# Minibinder design against a DUF4258 domain-containing protein

A loop phenylalanine, covered by methionine and isoleucine side chains from the binder, marks the binding site on this DUF4258 domain-containing protein from Betaproteobacteria. All structures and binding effects here are computed, not measured.

Target sequence: MSSYKSLSDFEVLQDVRALVRRNRIRFTVHAEERMAERGFDRSQVRDCLSSGFFVERPSLPNRNGVVEYKFNMQAVIDGDTMQVVASLRPDENVVVITVIDSN

Starting binder, 85 residues: DEEDEDEEGYSDEENEAFLKSLFKDNGLGFLLDEFSKAITRVAALMYLSMKNGEAYIKPEYLKVFKDDPKLYKDISDKLFEIAAQ

Co-folded model of the target and the binder:
Amino acid sequence: MSSYKSLSDFEVLQDVRALVRRNRIRFTVHAEERMAERGFDRSQVRDCLSSGFFVERPSLPNRNGVVEYKFNMQAVIDGDTMQVVASLRPDENVVVITVIDSN
Amino acid sequence: DEEDEDEEGYSDEENEAFLKSLFKDNGLGFLLDEFSKAITRVAALMYLSMKNGEAYIKPEYLKVFKDDPKLYKDISDKLFEIAAQ
């Protein structure tokens, strides 16, 4: 298969994990502020994005010229679940939008 | 027994035997015998979701790992590696 109009959910997960493990991750100012407020560091966010599963299906993009998947990923970090809201630009990067403390 | 509502009608023992065979056939034997039934069942759901082209799990299912983040990460990484082959 040469090119896709859209990725399956598992293909989104694969690309997210691969990009994060290769340090192709970016944090918005808003995400950094929420991380500081909630006591999460970048290492914990990376761990969530490299071992997590989606809470729900990623949003399927329908934008001309830009392919972007928005998702909410959860993982067990430090004895609690952590949720990271982010977007994937396939084969480019992951942008962390915010973090949620799942108490 | 109609309250089971299982479309396949298989017993819990038959479902467990199927999952054990599936795990052995796919290199997931490490899940057998070392973990509780609850952990093994959630790990199977995680694996099957990925093999079906999905990748989500209900948040309440991950609570089986609530006190063992190392185990969660180890299982998640191993299941992902196998599913991605």

That residue is target Phe53. Beside it, the binder's loop from Gly53 to Ile57 makes backbone hydrogen bonds to target Asp9, Phe10 and Phe54, while binder helices 3 to 5 cover the surrounding surface. Residues below are the binder's unless marked as the target's.

Design 1. Y56T/L62I changes loop residue Tyr56, which grazes target Phe53 and Phe54, and Leu62 in helix 4, which rests on target Gln74. Set against the starting binder, the variant is predicted to bind tighter, and it becomes the running best. Thr56 meets target Glu56 and Ile62 extends to target Ala75 and Val76, although Ala55 leaves target Phe10. The beta-branched side chains may fit better, but neither is tested alone.

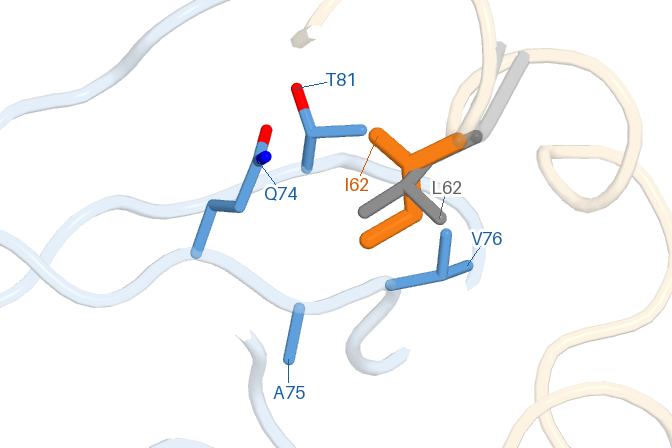
L62I near target Gln74, Ala75 and Val76, with the old side chain gray, the new one orange and target residues blue. Only one of the repeated predictions is pictured each time, with dashes for its possible hydrogen bonds; some don't hold up in repeat predictions, and the text doesn't count them.

Design 2. D4E/V42G changes Asp4 in a loop and Val42 in helix 3, neither in steady contact with the target. Relative to the running best, the pair is expected to be highly detrimental to binding. No reliable bound arrangement emerges, and the contacts do not explain why.

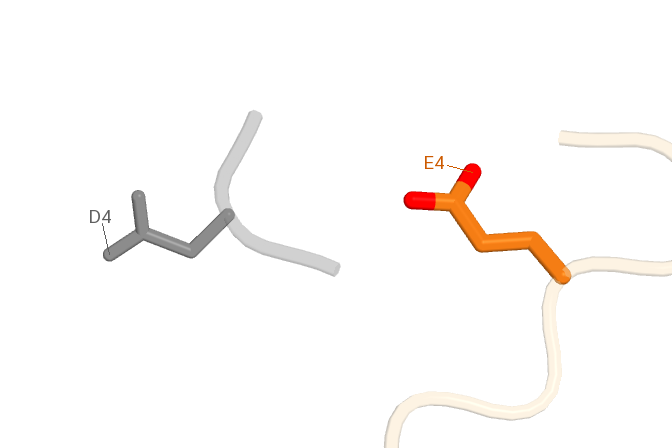
D4E laid onto the earlier design's pose, with no target residue close enough to draw.

Design 3. M50R/F65L/Y72F replaces Met50, which covers target Phe10 and Phe53, Phe65, which touches target Val76, and Tyr72, which lies against target Ser51, Ala75 and Val76. According to the prediction, the variant binds far worse than the running best. Its position on the target is uncertain. Arginine brings charge to an aromatic patch, and phenylalanine cannot make Tyr72's hydrogen bond to the target Ser51 backbone; either could contribute.

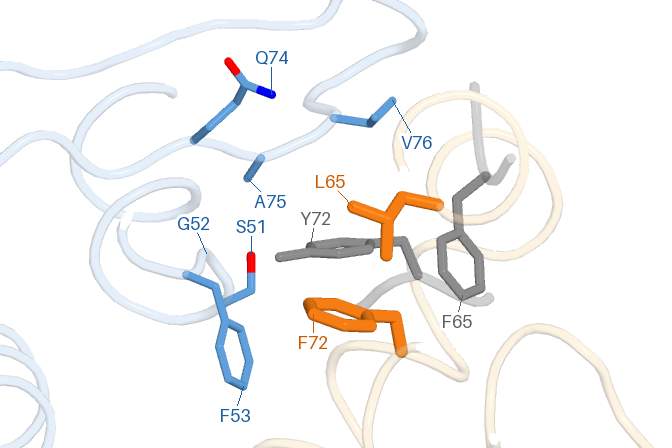
Y72F and F65L near target Ser51, Ala75 and Val76.

Design 4. A55Q/K66D/P69Y changes Ala55, nestled against target Leu13 and Phe54, Lys66, which skims target Val76 and Gly79, and Pro69, which sits on target Val76 through Gly79. The variant probably binds much worse, going by the modelling. It has no dependable placement, possibly because glutamine and tyrosine crowd spaces that suit compact residues.

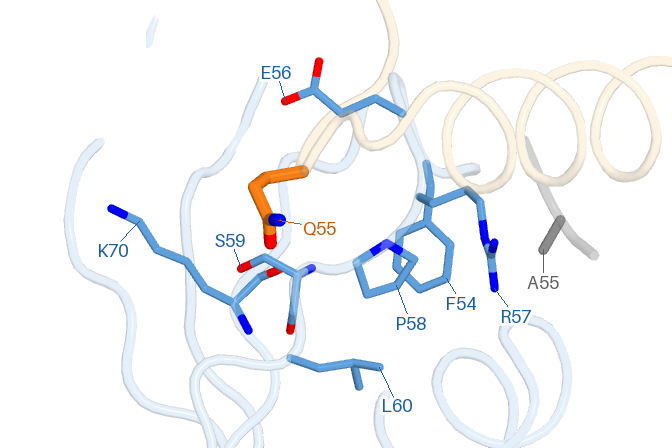
A55Q laid onto the earlier design's pose, near target Phe54, Glu56 and Arg57.

Design 5. A55N/I57L/P69E alters the same Ala55 and Pro69 contacts, along with Ile57, which leans on target Phe53. The substitutions sharply reduce predicted affinity. The complex is poorly defined, so any cause is tentative: glutamate may be repelled by target Asp78, and asparagine may suit the nonpolar surroundings poorly.

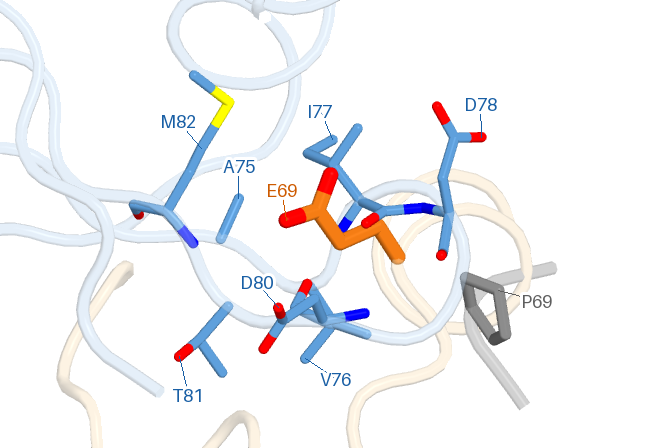
P69E laid onto the earlier design's pose, near target Val76, Ile77 and Asp78.

Design 6. A55Y/F65Y puts tyrosine in place of Ala55, beside target Leu13 and Phe54, and Phe65, beside target Val76. The variant shows greatly reduced binding in the prediction. No trustworthy contacts can be read. Replacing a methyl group with a ring is the larger steric change, but the added hydroxyl at position 65 may also matter.

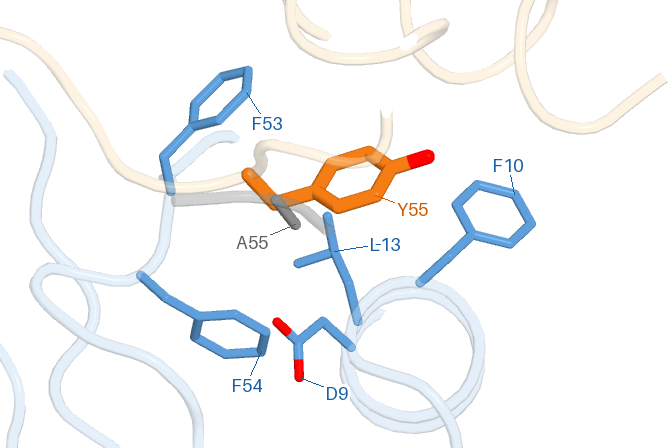
A55Y near target Phe10, Leu13 and Phe54.

Design 7. G53T/I62Y/S76T changes Gly53, backbone-bonded to target Asp9 and Phe10, Ile62, on target Gln74 through Val76, and Ser76, hydrogen-bonded to the target Ser51 backbone. Set against the running best, the variant is predicted to bind far more weakly. It finds no clear binding position. Every replacement adds bulk, which may prevent a close approach.

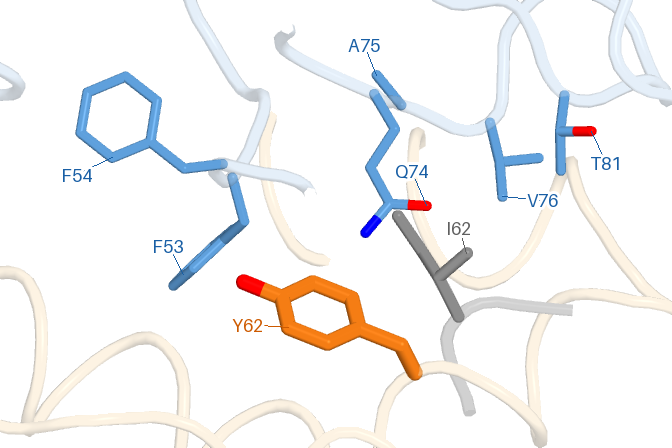
I62Y laid onto the earlier design's pose, near target Phe53, Gln74 and Val76.

Design 8. E54Q/A55V changes Glu54, backbone-bonded to target Phe10, and Ala55, against target Leu13 and Phe54. The pair is expected to be strongly detrimental relative to the running best. Val55 adds contact with target Asp9 and Phe10, but positions 53 and 54 lose their backbone bonds there, and Phe65 leaves target Val76. The branched side chain may wedge the loop away from its partners.

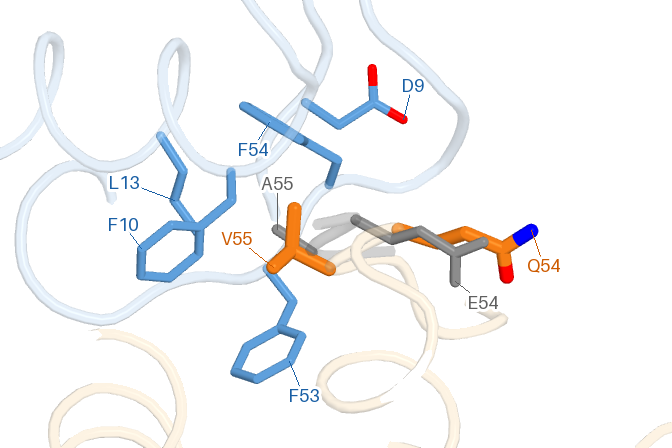
A55V and E54Q near target Asp9, Phe10 and Phe54.

Design 9. A55G/T56L/E60K changes Ala55, on target Leu13 and Phe54, Thr56, on target Glu56, and Glu60, which has no lasting target contact. According to the prediction, the variant binds about as well as the running best, which stays in place. Gly55 gives up its packing but keeps the backbone bond to target Phe54. Leu56 spans target Phe54, Glu56 and Arg57, and Met50 reaches target Leu13, perhaps compensating for the missing methyl group.

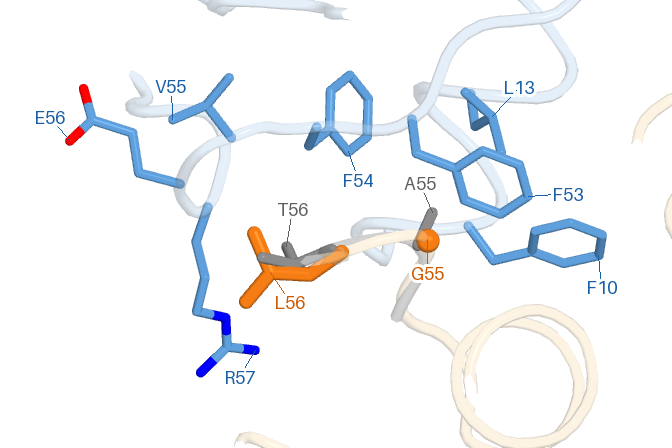
T56L and A55G near target Leu13, Phe54, Glu56 and Arg57.

Design 10. I57F/K63H/A83L changes Ile57, on target Phe53, Lys63, which brushes target Thr81, Ser102 and Asn103, and Ala83, which grazes target Phe10. As modelled, the variant probably binds much worse. Leu83 settles on target Phe10, but Glu54 loses its bond to that residue. Target Gln74 also loses its hydrogen bond with position 57 and its contact with Pro59, suggesting that the new phenyl ring displaces the loop.

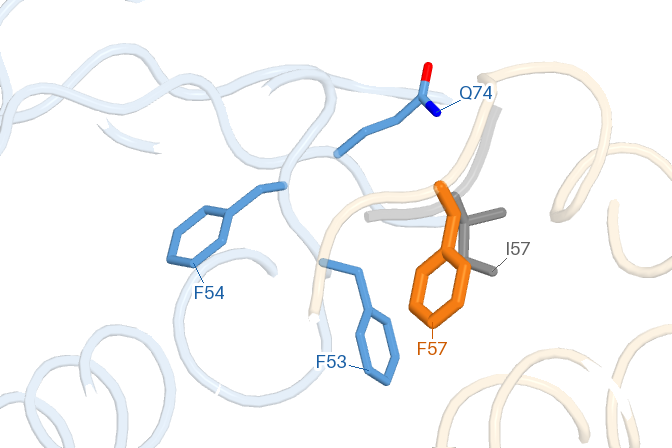
I57F near target Phe53, Phe54 and Gln74.

Design 11. A55V/F80W enlarges Ala55, next to target Leu13 and Phe54, and Phe80 in helix 5, which lies across target Phe10, Leu13, Gln14 and Arg17. The substitutions greatly reduce computed affinity. Trp80 keeps the same partners, while Val55 again reaches target Asp9 and Phe10. Gly53 loses its bond to target Asp9, and Glu54 and Met50 lose their hold on target Phe10. The resemblance to design 8 points toward the valine without clearing the tryptophan.

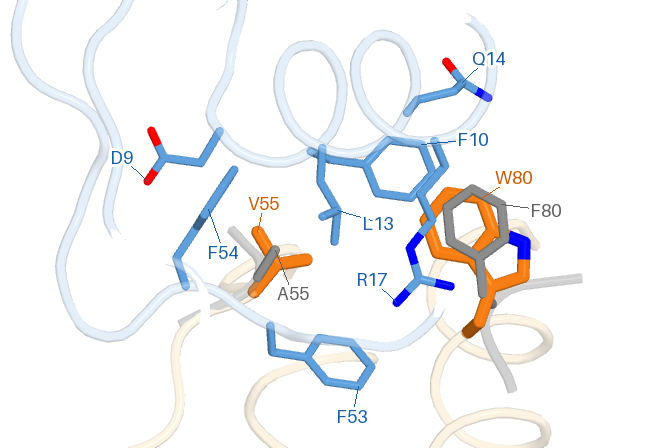
A55V and F80W near target Phe10, Leu13, Gln14 and Arg17.

Design 12. A55I/A84N changes Ala55, on target Leu13 and Phe54, and Ala84, in marginal contact with target Phe10 and Gln14. The variant shows reduced predicted binding. Both new side chains touch target Phe10, and Asn84 hydrogen-bonds to target Gln14. However, Gly53 and Glu54 lose their backbone bonds to the target, which apparently outweighs these gains.

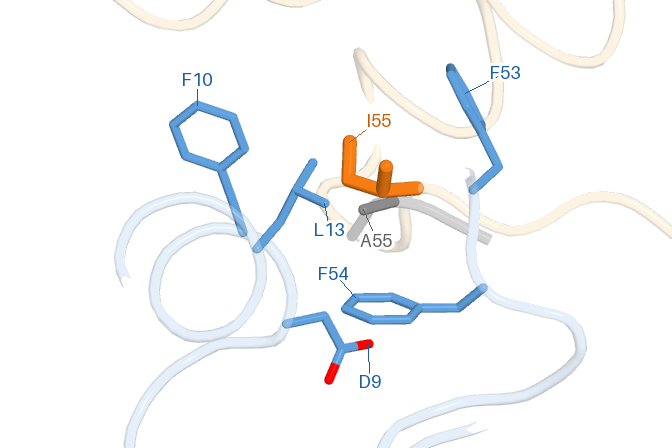
A55I near target Phe10, Leu13 and Phe53.

Design 13. E54Y/A55Y replaces Glu54, bonded to the target Phe10 backbone, and Ala55, bonded to that of target Phe54. Set against the running best, the variant is predicted to bind more weakly. Tyr54 finds no steady partner, while Tyr55 hydrogen-bonds to target Asp9 and lies along target Phe54 through Arg57. Positions 53 to 55 lose their backbone pairing, so the loop seems to shift to accommodate the rings.

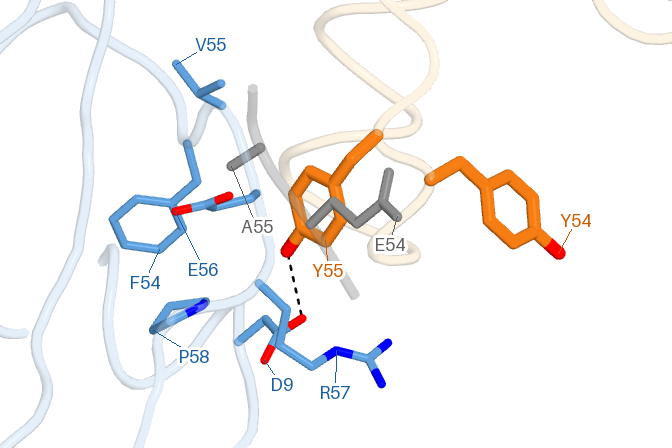
A55Y and E54Y near target Asp9, Phe54 and Arg57, with the old binder laid onto the new pose.

Design 14. G53R/I57E places charges at Gly53, bonded to target Asp9 and Phe10, and Ile57, on target Phe53. Relative to the running best, this is expected to be very detrimental to binding. The binder cannot be placed reliably. Arginine may restrict a backbone shape that glycine allows, and glutamate is a poor partner for an aromatic face.

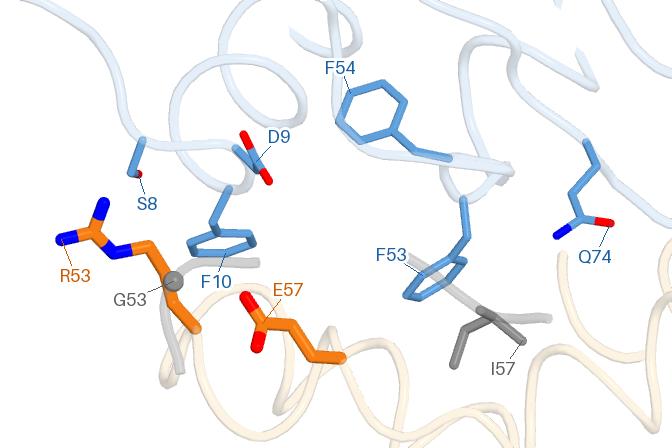
G53R and I57E laid onto the earlier design's pose, near target Asp9, Phe10 and Phe53.

Design 15. V42G/A55G/I57V trims Val42, which has no steady target contact, Ala55, on target Leu13 and Phe54, and Ile57, on target Phe53. According to the prediction, the variant binds better, and it becomes the running best. Gly55 and Val57 stay paired with the target Phe54 backbone, though the bonds from Gly53 to target Asp9 and from position 57 to target Gln74 disappear. Met50, Thr56 and Lys63 gain contact with target Leu13, Phe54 and Thr81, respectively. A slimmer loop may let its neighbours settle closer, but no change is isolated. V42G, also present in design 2, is evidently tolerable here.

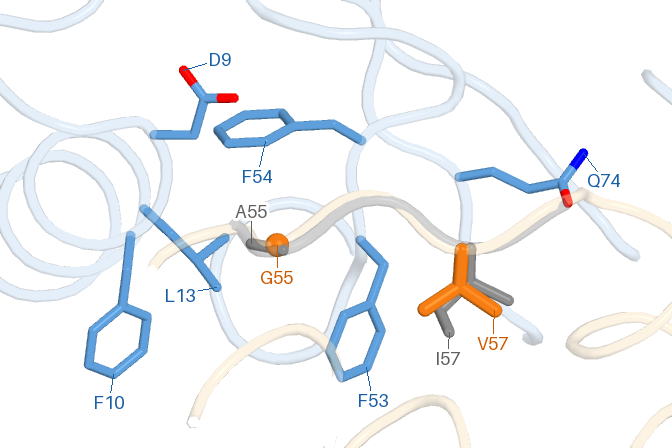
I57V and A55G near target Leu13, Phe53 and Phe54.

Design 16. Y72H/D77N changes helix 5 at Tyr72, which bridges target Ser51, Ala75 and Val76, and Asp77, which skims target Arg17, Ser50 and Ser51. The modelled variant probably binds far worse than the new running best. Its bound position is unresolved. Histidine may be too short to reproduce tyrosine's bond to the target Ser51 backbone.

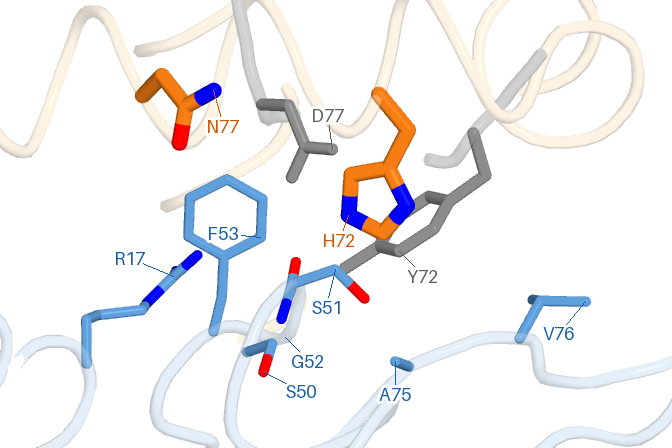
Y72H and D77N near target Arg17, Ser51 and Val76.

Design 17. Y72H/A84S combines the same change beside target Ser51 with one at Ala84, which lightly touches target Phe10 and Gln14. The substitutions steeply reduce predicted affinity. Again no convincing complex forms, and since Asp77 is intact, suspicion falls on the shared histidine.

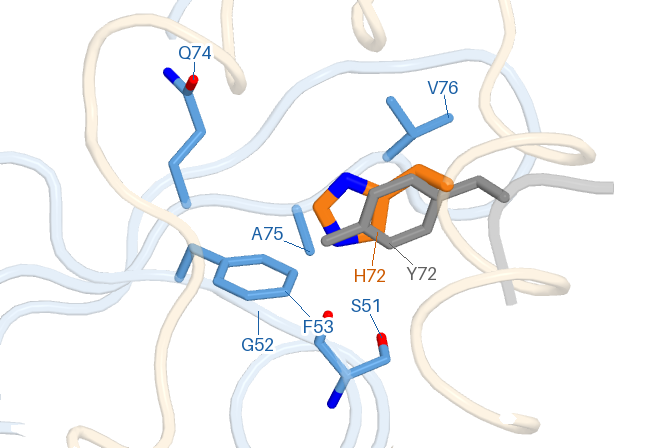
Y72H laid onto the earlier design's pose, near target Ser51, Ala75 and Val76.

Design 18. D68E/Y72H/D77N repeats the changes of design 16 near target Ser51 and lengthens Asp68, a loop residue without steady target contact. The variant shows much reduced computed binding. Its placement is uncertain too, and the conservative change at position 68 apparently cannot make up for the others.

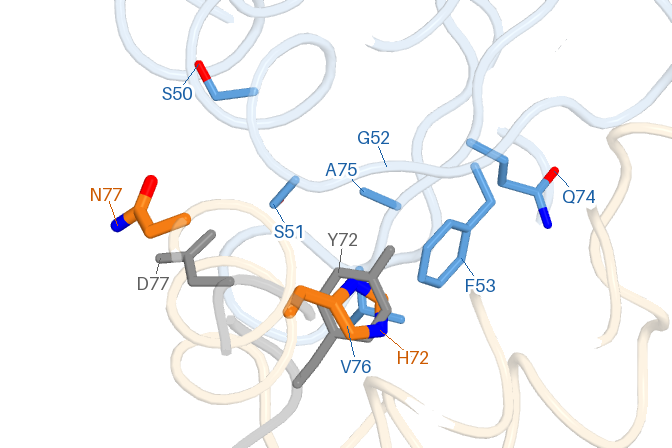
Y72H and D77N near target Ser50, Ser51 and Ala75.

Design 19. L48K/Y72H changes Leu48 in helix 3, which has no regular target partner, and Tyr72, on target Ser51, Ala75 and Val76. Set against the running best, the variant is predicted to bind far more weakly. His72 still touches target Ala75 and Val76 but loses both packing and hydrogen bonding with target Ser51, although Ser76 now rests against it. This supports a need for tyrosine's reach and hydroxyl, though Y72H is never tested alone.

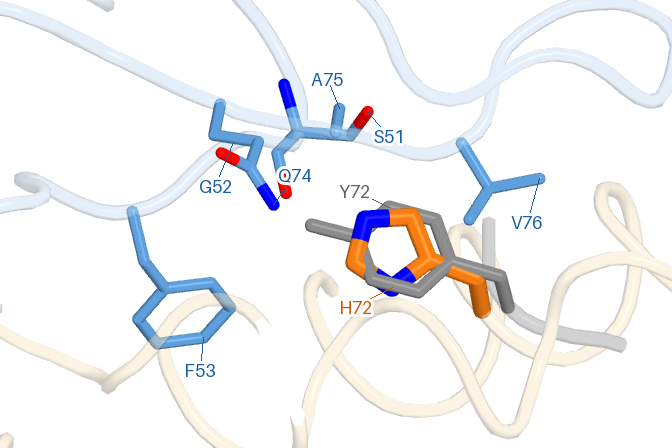
Y72H near target Ser51, Gly52, Ala75 and Val76.

The best overall is design 15, which carries V42G/A55G/Y56T/I57V/L62I. It is predicted to bind better than the starting binder, with a confidently modelled interface.

Final binder: DEEDEDEEGYSDEENEAFLKSLFKDNGLGFLLDEFSKAITRGAALMYLSMKNGEGTVKPEYIKVFKDDPKLYKDISDKLFEIAAQ

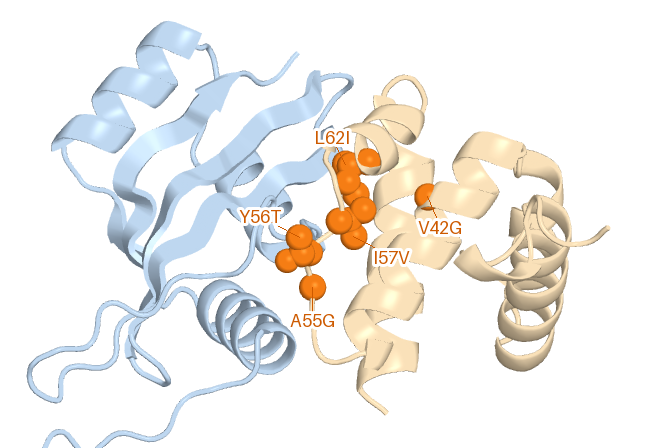
The final complex, with the target pale blue, the binder pale orange and side chains that differ from the start as orange spheres.

Against this target, the predictions favor a slim loop that pairs backbone to backbone, with Gly53 and Glu54 on target Phe10 and positions 55 and 57 on target Phe54. Glycine or alanine suits position 55, threonine suits 56, and valine or isoleucine suits 57. Around the loop they favor nonpolar cover: Met46, Met50 and Ile62 on target Phe53, Phe80 on target Phe10 and Leu13, and compact Pro59 and Pro69 on target Gln74 and Asp78, respectively. Tyr72 and Ser76 supply hydrogen bonds to the target Ser51 backbone, and Lys63 bonds to that of target Ser102.

Although the changes all come in combinations, the predictions consistently disfavor designs with anything larger than alanine at position 55, or without Gly53 or Tyr72. Designs with leucine, phenylalanine or glutamate at position 57 also fare poorly. Extra side-chain contact is best avoided when it costs the loop its backbone pairing with target Phe10.